# A nanobody against a helical site on MBF1

An asparagine projected from a helix of the target, transcription factor MBF1 from Pleistophoridae, offering an amide that could both donate and accept hydrogen bonds. Around it lay a methionine, a histidine, an isoleucine and several lysines. All structures and outcomes described here were computed rather than measured, and remain plausible but unverified predictions.

Target sequence: MSDQDTKPLIIKKYVKKSVKQEEEVSRLVKLDVKGTKIMVHARENMKMTQKDLAGKINKPVSVVRDIEKGEEVERSVVEMVEKTLGVKVLGGK

Starting nanobody sequence: QVQLQESGGGLVQAGGSLRLSCAASGSDISIGMVTWYRQAPGKQREWVATMNSTGGTFYASSVEGRFTLSRDNAKNTVYLQMNSLKPEDTAVYYCNLFLDLNHYWGQGTQVTVSS

Backbone model:
């Protein structure tokens, strides 16, 4: 009763993995809302456009744009972003 | 309660040096993003330098090569070493901690560089 009186109930379904090839081939990730906000803040704070960041990681600007929208992306690309911006965006603070 | 305290500002002649401190309480400064901004009268606040949670440092082009960030985790403090100061560096310098999608600000420290 306490914390849910003013909020809608959201029932989330667990998405079961469709492939038995687990951690070693799980190369696609999505940033959650917190991760995208951290990424955008870090990039903008340093006065970098999405194009500037894309150039630094040697990727098309669409890749940076898609990451910031929470689209699926290769984990290695997110790690390049994290290294370039010096932040954690996957499960970060 | 997270709080930041800037110190180390003052009056210095052009070509001189100052070291600013941003001491945090209520949170570990090393797990967030620490940014120095500055604001001169009549101007917009300007990004100066950022130390990210991984210890990476980034500088505005106007200060690169002259300003250096460092951190002392035991003192929960980030430093901005400012060398070769110019009159154009005159401003109030603000420390910001970005952590858990929140911004925490100090009250600022005045830096005045005379010619």
């Amino acid at each position: 009763m306490s914390d849910q009186d003013t909020k809608p109930l959201i029932i989330k379904k667990y998405v079961k993995k469709s492939v038995k090839q687990e951690e070693e081939v799980s190369r696609l990730v999505k940033l959650d809302v917190k991760g995208t906000k951290i990424m955008v803040h870090a990039r903008e704070n340093m006065k970098m456009t999405q194009k500037d960041l894309a150039g630094k990681i040697n990727k098309p600007v669409s890749v940076v744009r898609d990451i910031e929208k929470g689209e699926e992306v290769e984990r290695s690309v997110v790690e390049m972003v994290e290294k370039t911006l010096g932040v954690k965006v996957l499960g970060g603070k | 309660q997270v709080q930041l305290q800037e110190s180390g500002g003052g009056l210095v002649q052009a070509g001189g040096s100052l070291r600013l401190s941003c001491a945090a309480s209520g949170s570990d400064i090393s797990i967030g993003m620490v940014t120095w901004y500055r604001q001169a009268p009549g101007k917009q606040r300007e990004w100066v330098a950022t130390m990210n949670s991984t210890g990476g440092t980034f500088y505005a082009s106007s200060v690169e090569g002259r300003f250096t960030l460092s951190r002392d985790n035991a003192k929960n403090t980030v430093y901005l070493q400012m060398n070769s100061l110019k009159p154009e560096d005159t401003a109030v310098y603000y420390c910001n901690l970005f952590l858990d999608l929140n911004h925490y600000w100090g009250q600022g420290t005045q830096v005045t560089v005379s010619s």

Residues are numbered sequentially along each chain, not by an antibody scheme. At the start, that asparagine, target Asn45, formed hydrogen bonds with binder Thr35, Tyr37 and Thr50. Of the nanobody's binding loops, CDR1 lay against target His41 and Ala42, CDR2 reached Met46 and the stretch from Leu85 to Val87, and CDR3 covered the helix from Lys34 to His41. Each candidate was made from, and compared with, the best design so far.

## Phe98Asn

Under Phe98Asn, the predicted affinity moved downward. In CDR3, the phenylalanine ring had rested against target Ile38 and His41, whereas the asparagine could not be placed reliably. A small polar amide was probably a poor substitute for that broad nonpolar face.

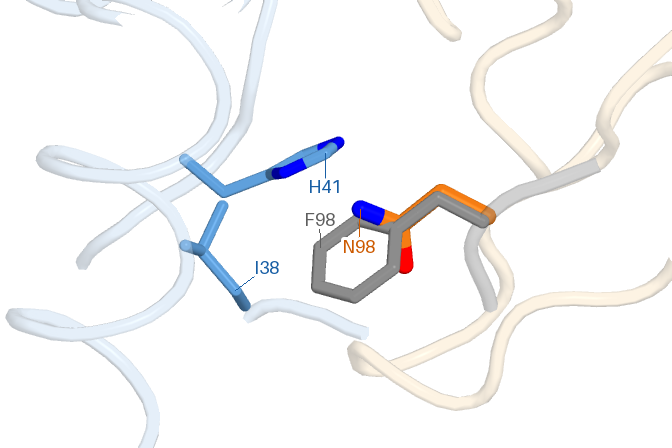
Phe98Asn laid onto the earlier design's pose, with the old side chain gray, the new one orange, and target Ile38 and His41 blue. Here and below, any dashes link polar atoms that lie close in one sampled model; the description keeps to bonds found in a majority of the models.

## Leu101Tyr

Within CDR3, the Leu101Tyr replacement decreased the computed affinity. Leucine had leaned on target Lys34 and Lys37, whose long hydrocarbon stems can accommodate a nonpolar neighbor. Tyrosine had no well-defined placement, perhaps because its ring needed more room.

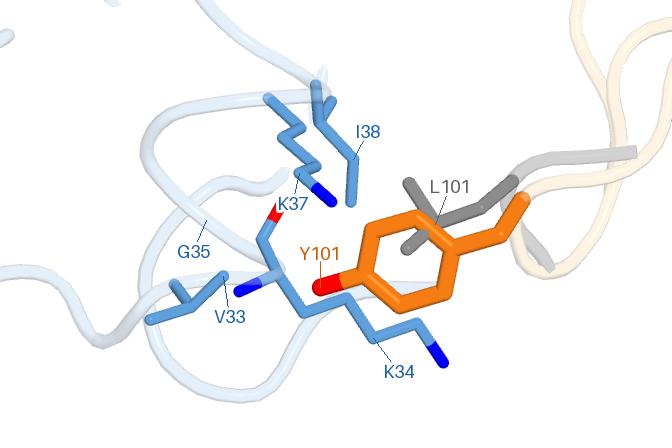
Leu101Tyr laid onto the earlier pose, beside target Lys34, Lys37 and Ile38.

## Thr35Arg

Edited by Thr35Arg, the nanobody was expected to bind less strongly. This CDR1 threonine had hydrogen-bonded to target Asn45. Arginine's position was uncertain, and it was probably too long to reproduce a bond made at such short range.

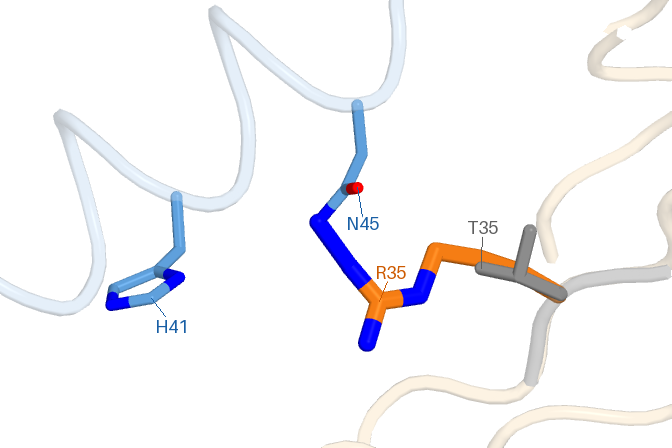
Thr35Arg with target His41 and Asn45.

## Thr54Leu

For predicted binding, Thr54Leu was detrimental. The CDR2 threonine had only grazed target Gly86, and the larger leucine found no dependable arrangement. So faint a starting contact did not explain the loss.

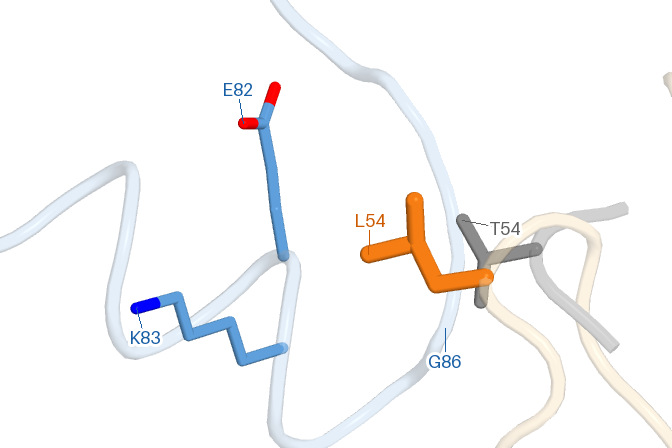
Thr54Leu with target Glu82, Lys83 and Gly86.

## Leu101Trp

The outcome of Leu101Trp was a less stable modelled complex. Leucine's contacts with target Lys34 and Lys37 gave way to an unresolved arrangement. As with tyrosine, a large rigid ring seemed ill suited to this part of CDR3.

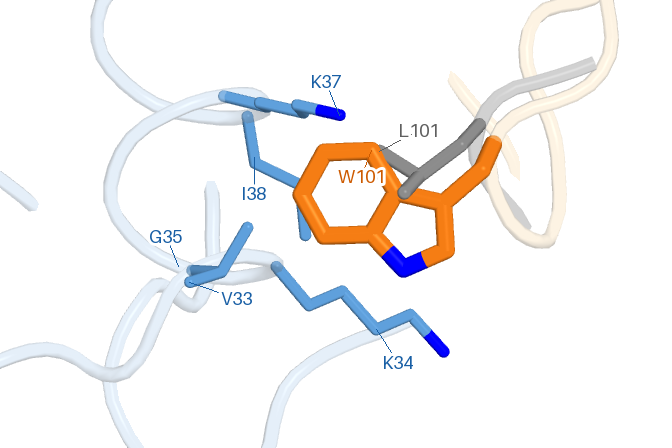
Leu101Trp laid onto the earlier pose, near target Lys34, Lys37 and Ile38.

## Asn52Arg + Phe58Met

Introducing Asn52Arg + Phe58Met gave looser predicted binding. In CDR2, Asn52 had hydrogen-bonded to the backbone of target Leu85 and touched Gly86 and Val87, while binder Phe58 had covered target Met46 and Leu85. Neither new side chain could be located with confidence, and the loss could not be assigned to either alone.

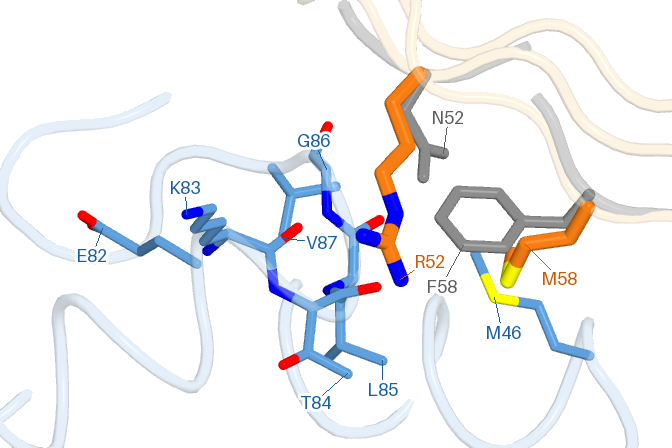
Asn52Arg + Phe58Met laid onto the earlier pose, with target Met46 and Glu82 through Val87.

## Ser53Arg + Phe58Ser

Under Ser53Arg + Phe58Ser, the computed affinity fell. Binder Ser53 had just brushed target Gly86, and the model left both CDR2 replacements without a clear position. Removing the ring from target Met46 and Leu85 may have mattered, as may adding a long cation near a lysine-rich surface.

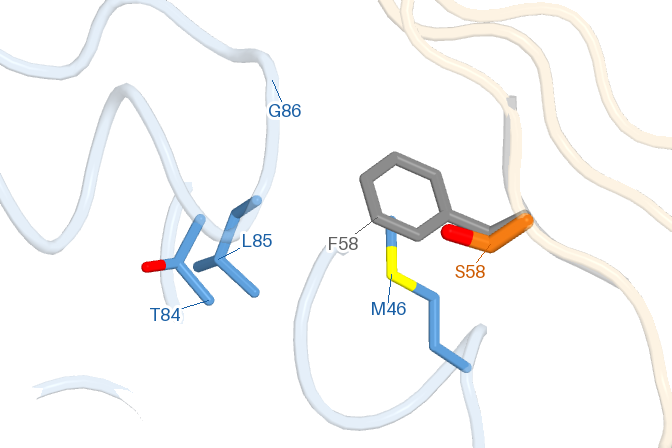
Phe58Ser laid onto the earlier pose, with target Met46, Thr84, Leu85 and Gly86.

## Met33Leu

Within CDR1, Met33Leu increased the predicted affinity and was carried forward. Methionine had touched target His41 and Ala42; leucine settled against Ala42, Met46 and Val87, a more uniformly nonpolar group that plausibly suited its compact, branched shape.

The neighbors adjusted too. Binder Trp47 reached target Lys47, and binder Asn52 gained contact with target Met46 and a hydrogen bond to the Thr84 backbone, although binder Phe58 lost touch with target Leu85.

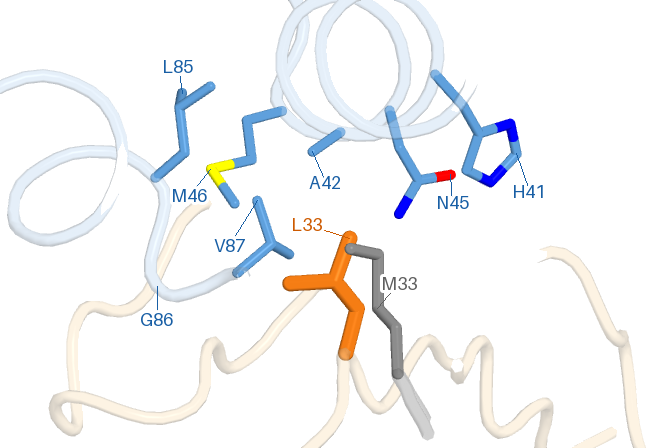
Met33Leu among target His41, Ala42, Asn45, Met46 and Val87.

## Phe58Val

With Phe58Val, the nanobody was expected to bind more strongly, and the replacement was kept. The CDR2 ring had by now contacted only target Met46, whereas valine met both Met46 and Lys47. Binder Thr50 shifted its hydrogen bond to the backbone of target Asn45 and gained contact with Met46, while binder Tyr37 lost its bond to Asn45. A smaller nonpolar group may have let this face seat more closely.

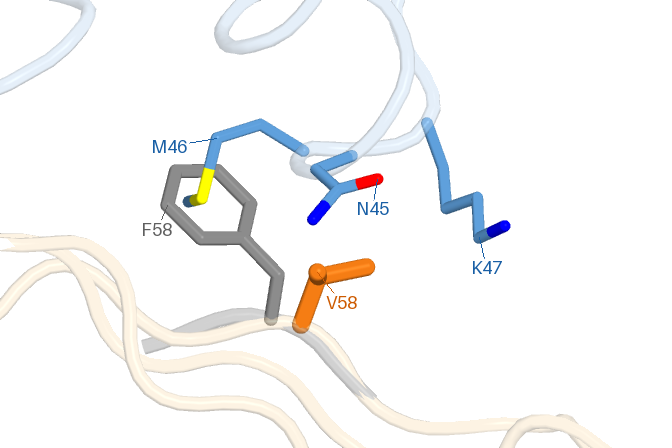
Phe58Val with target Asn45, Met46 and Lys47.

## Thr50Ala

For modelled binding, Thr50Ala was beneficial, and this candidate became the best design so far. The CDR2 threonine had pressed against target Asn45 and Met46 and bonded to the Asn45 backbone; alanine scarcely reached either residue. Framework Trp47 now bonded to that backbone instead, binder Leu33 exchanged target Ala42 for Asn45, and binder Asn52 lost contact with target Gly86. The hydroxyl was perhaps dispensable because a neighbor could take over its role.

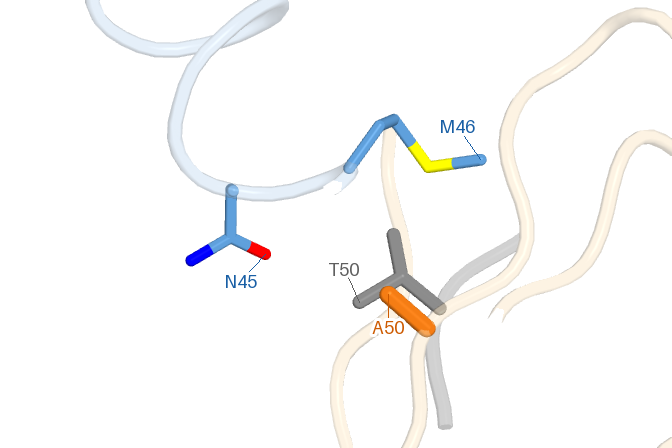
Thr50Ala beside target Asn45 and Met46.

## Thr35Lys

Thr35Lys greatly destabilized the predicted complex. Threonine had both touched and hydrogen-bonded to target Asn45, but lysine could not be positioned reliably. Together with the arginine result, this suggested that a long, charged side chain did not fit where a short hydroxyl-bearing one did.

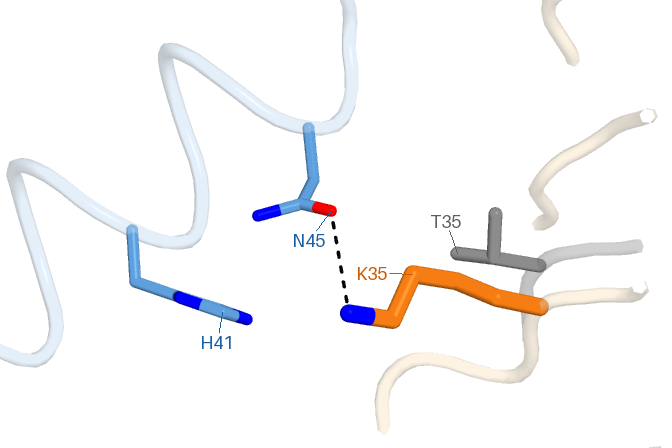
Thr35Lys with target His41 and Asn45.

## Ser53Asp + Phe98Leu

Introducing Ser53Asp + Phe98Leu produced much looser computed binding. Binder Ser53 had by this stage formed a hydrogen bond to the backbone of target Gly86, and binder Phe98 still covered target Ile38 and His41. Neither replacement took a trustworthy position. Aspartate lacks serine's hydroxyl donor and leucine lacks the aromatic face, so either or both could have been responsible.

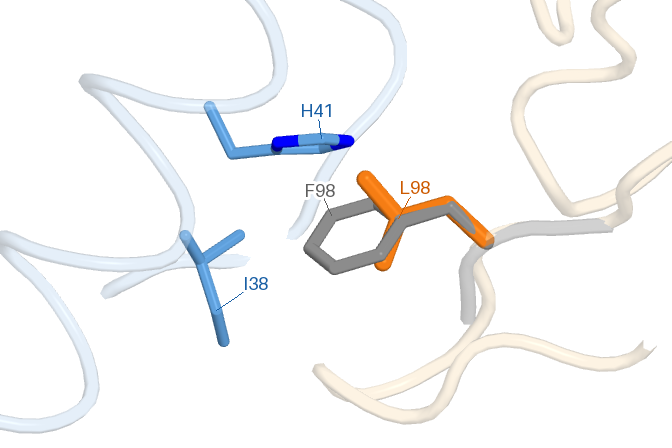
Phe98Leu laid onto the earlier pose, beside target Ile38 and His41.

## Asn52Ala

Under Asn52Ala, the predicted affinity moved sharply downward. The CDR2 asparagine had lain against target Met46 and bonded to the Thr84 backbone. Alanine's placement was uncertain, and a methyl group cannot form such a bond, so the amide probably helped anchor the loop.

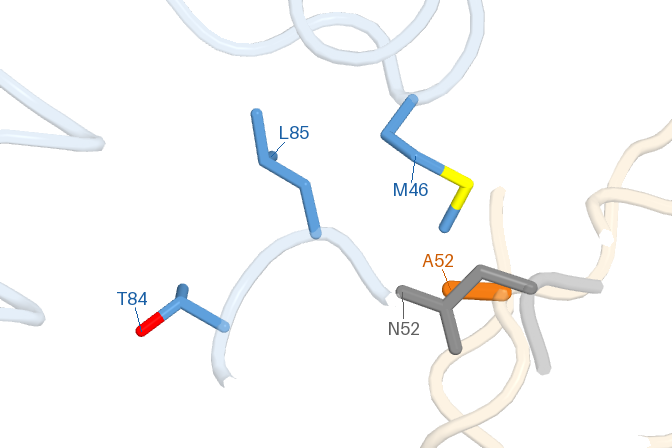
Asn52Ala with target Met46, Thr84 and Leu85.

## Leu101Trp in the altered background

Within the best design so far, Leu101Trp greatly decreased the computed affinity. This time tryptophan had a defined position against target Lys34, Lys37 and Ile38, the same partners as leucine. The contacts therefore did not explain the loss, though it agreed with the earlier aromatic replacements here.

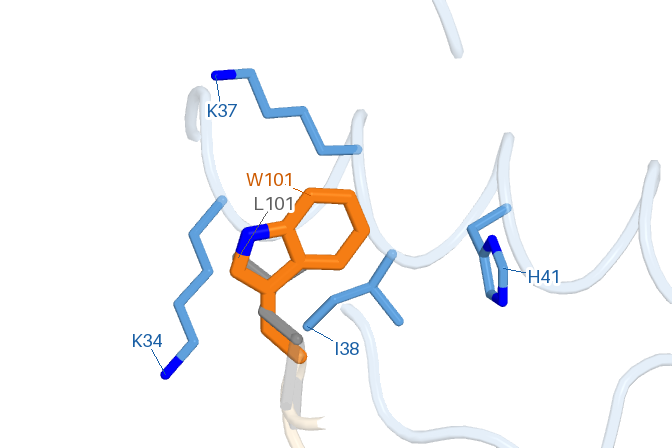
Leu101Trp with target Lys34, Lys37, Ile38 and His41.

## Leu33Phe

Edited by Leu33Phe, the nanobody was predicted to bind far less strongly. The ring kept leucine's contacts with target Asn45 and Met46 and added Ala42 and Val87, while binder Thr54 reached target Gly86. However, binder Trp47 lost its bond to the Asn45 backbone, and binder Phe98 and His103 parted from target Ile38 and His41, respectively. Extra bulk in CDR1 appeared to lever other parts of the interface away.

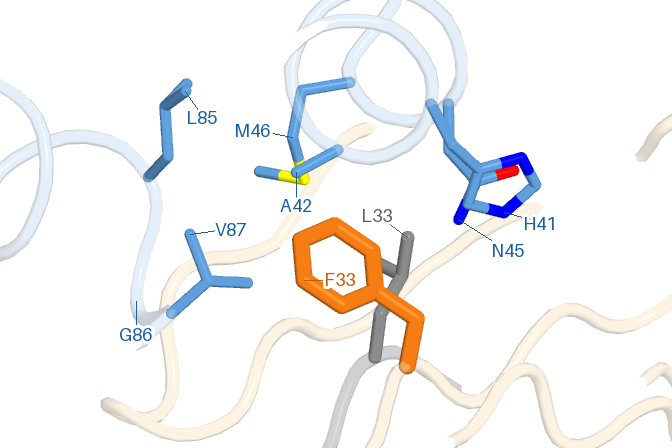
Leu33Phe among target Ala42, Asn45, Met46 and Val87.

## Ile31Lys

For predicted binding, Ile31Lys was detrimental. Both the old and the new CDR1 residue only skimmed target Gly86, so the contacts offered no explanation. Added positive charge facing a lysine-rich target was one possible cause.

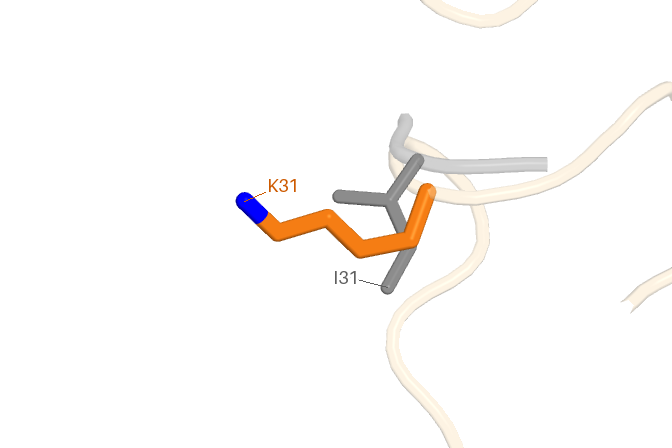
Ile31Lys, with no target residue close enough to be drawn.

## Gly56Leu

The outcome of Gly56Leu was a destabilized complex in the model. Leucine made real contact with target Met46, which the CDR2 glycine had hardly reached, but binder Val58 lost target Lys47 and binder Phe98 lost target Ile38. The local gain seemed to come at the expense of the wider fit.

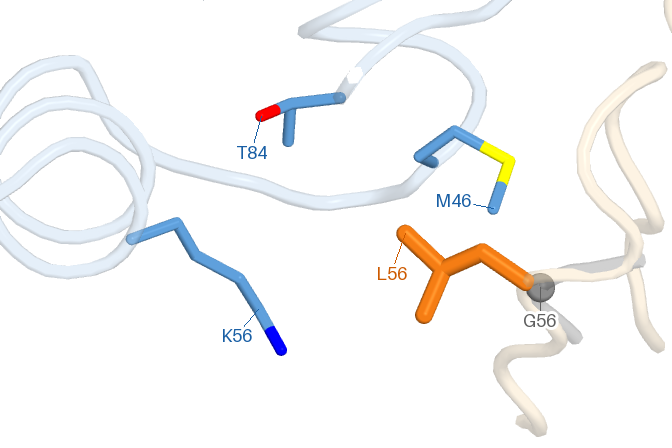
Gly56Leu with target Met46, Lys56 and Thr84.

## Leu101Gly + Asn102Asp

Introducing Leu101Gly + Asn102Asp gave tighter predicted binding, and both replacements were kept. Glycine gave up leucine's contacts with target Lys34 and Lys37 and merely brushed Ile38. Binder residue 102 had no consistent target partner before or after, but binder Asp100 gained a backbone hydrogen bond to target Lys34. Glycine may have let CDR3 bend into that bond, and the added negative charge may have complemented the nearby lysines; their contributions were not separated.

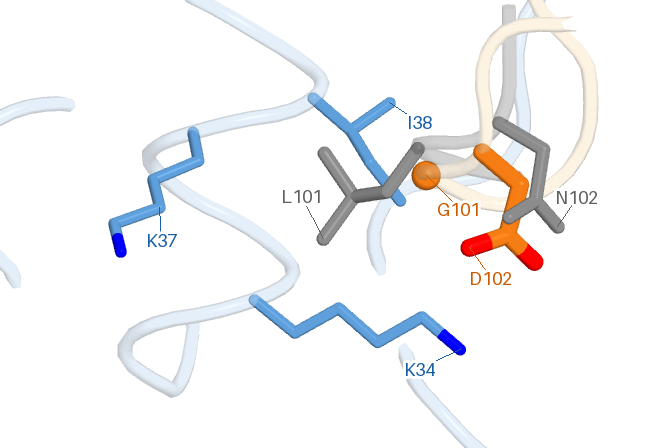
Leu101Gly + Asn102Asp with target Lys34, Lys37 and Ile38.

## Phe98Ile

Under Phe98Ile, the computed affinity dropped steeply. The ring had remained against target Ile38 and His41, whereas isoleucine had no convincing placement. Since both polar asparagine and nonpolar isoleucine fell short, the flat aromatic shape probably mattered beyond hydrophobicity alone.

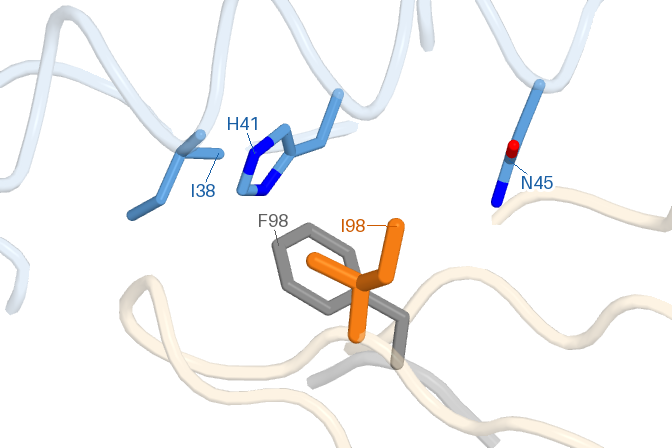
Phe98Ile with target Ile38, His41 and Asn45.

## Met33Leu + Thr50Ala + Phe58Val + Leu101Gly + Asn102Asp

The best design overall combined these replacements. It was predicted to bind far better than the starting nanobody, and its interface was modelled with confidence.

Final sequence: QVQLQESGGGLVQAGGSLRLSCAASGSDISIGLVTWYRQAPGKQREWVAAMNSTGGTVYASSVEGRFTLSRDNAKNTVYLQMNSLKPEDTAVYYCNLFLDGDHYWGQGTQVTVSS

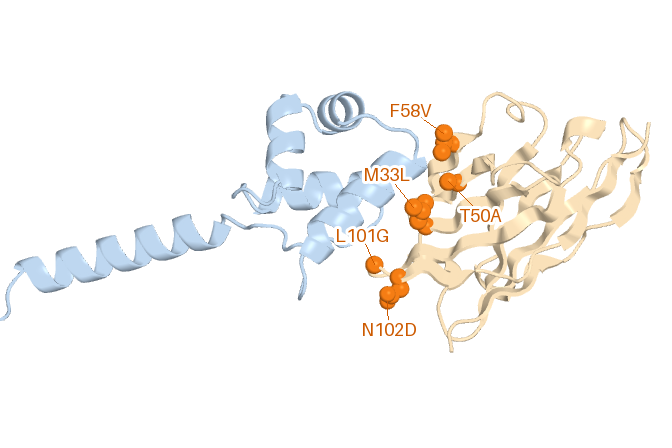
The whole final complex, with the target pale blue, the binder pale orange and the side chains that differ from the start as orange spheres.

## What the target asked of a binder

The predictions favored neutral hydrogen-bonding partners around target Asn45: a short threonine at binder position 35, Tyr37, whose bond had returned in the final model, and Trp47 reaching the backbone. In CDR2, the small polar Asn52 and Ser53 held the target backbone, finally at Leu85 and Gly86. In CDR3, the predictions favored phenylalanine at 98 against target Ile38 and His41. Binder His103 also touched His41, and binder Asp100 formed a salt bridge with target Lys34, although neither position was varied.

Around target Met46, compact nonpolar side chains were preferred: leucine at binder position 33, alanine at 50 and valine at 58. Near target Lys34, glycine at binder 101 and aspartate at 102 were favored as a pair.

The predictions disfavored long cations at binder positions 31 and 35, aromatic rings at 33 and 101, leucine at 54 or 56, and removal of the amide at 52 or the ring at 98. Additional contacts from a larger side chain did not ensure better predicted binding; modest side chains that let their neighbors reach the target generally fared better.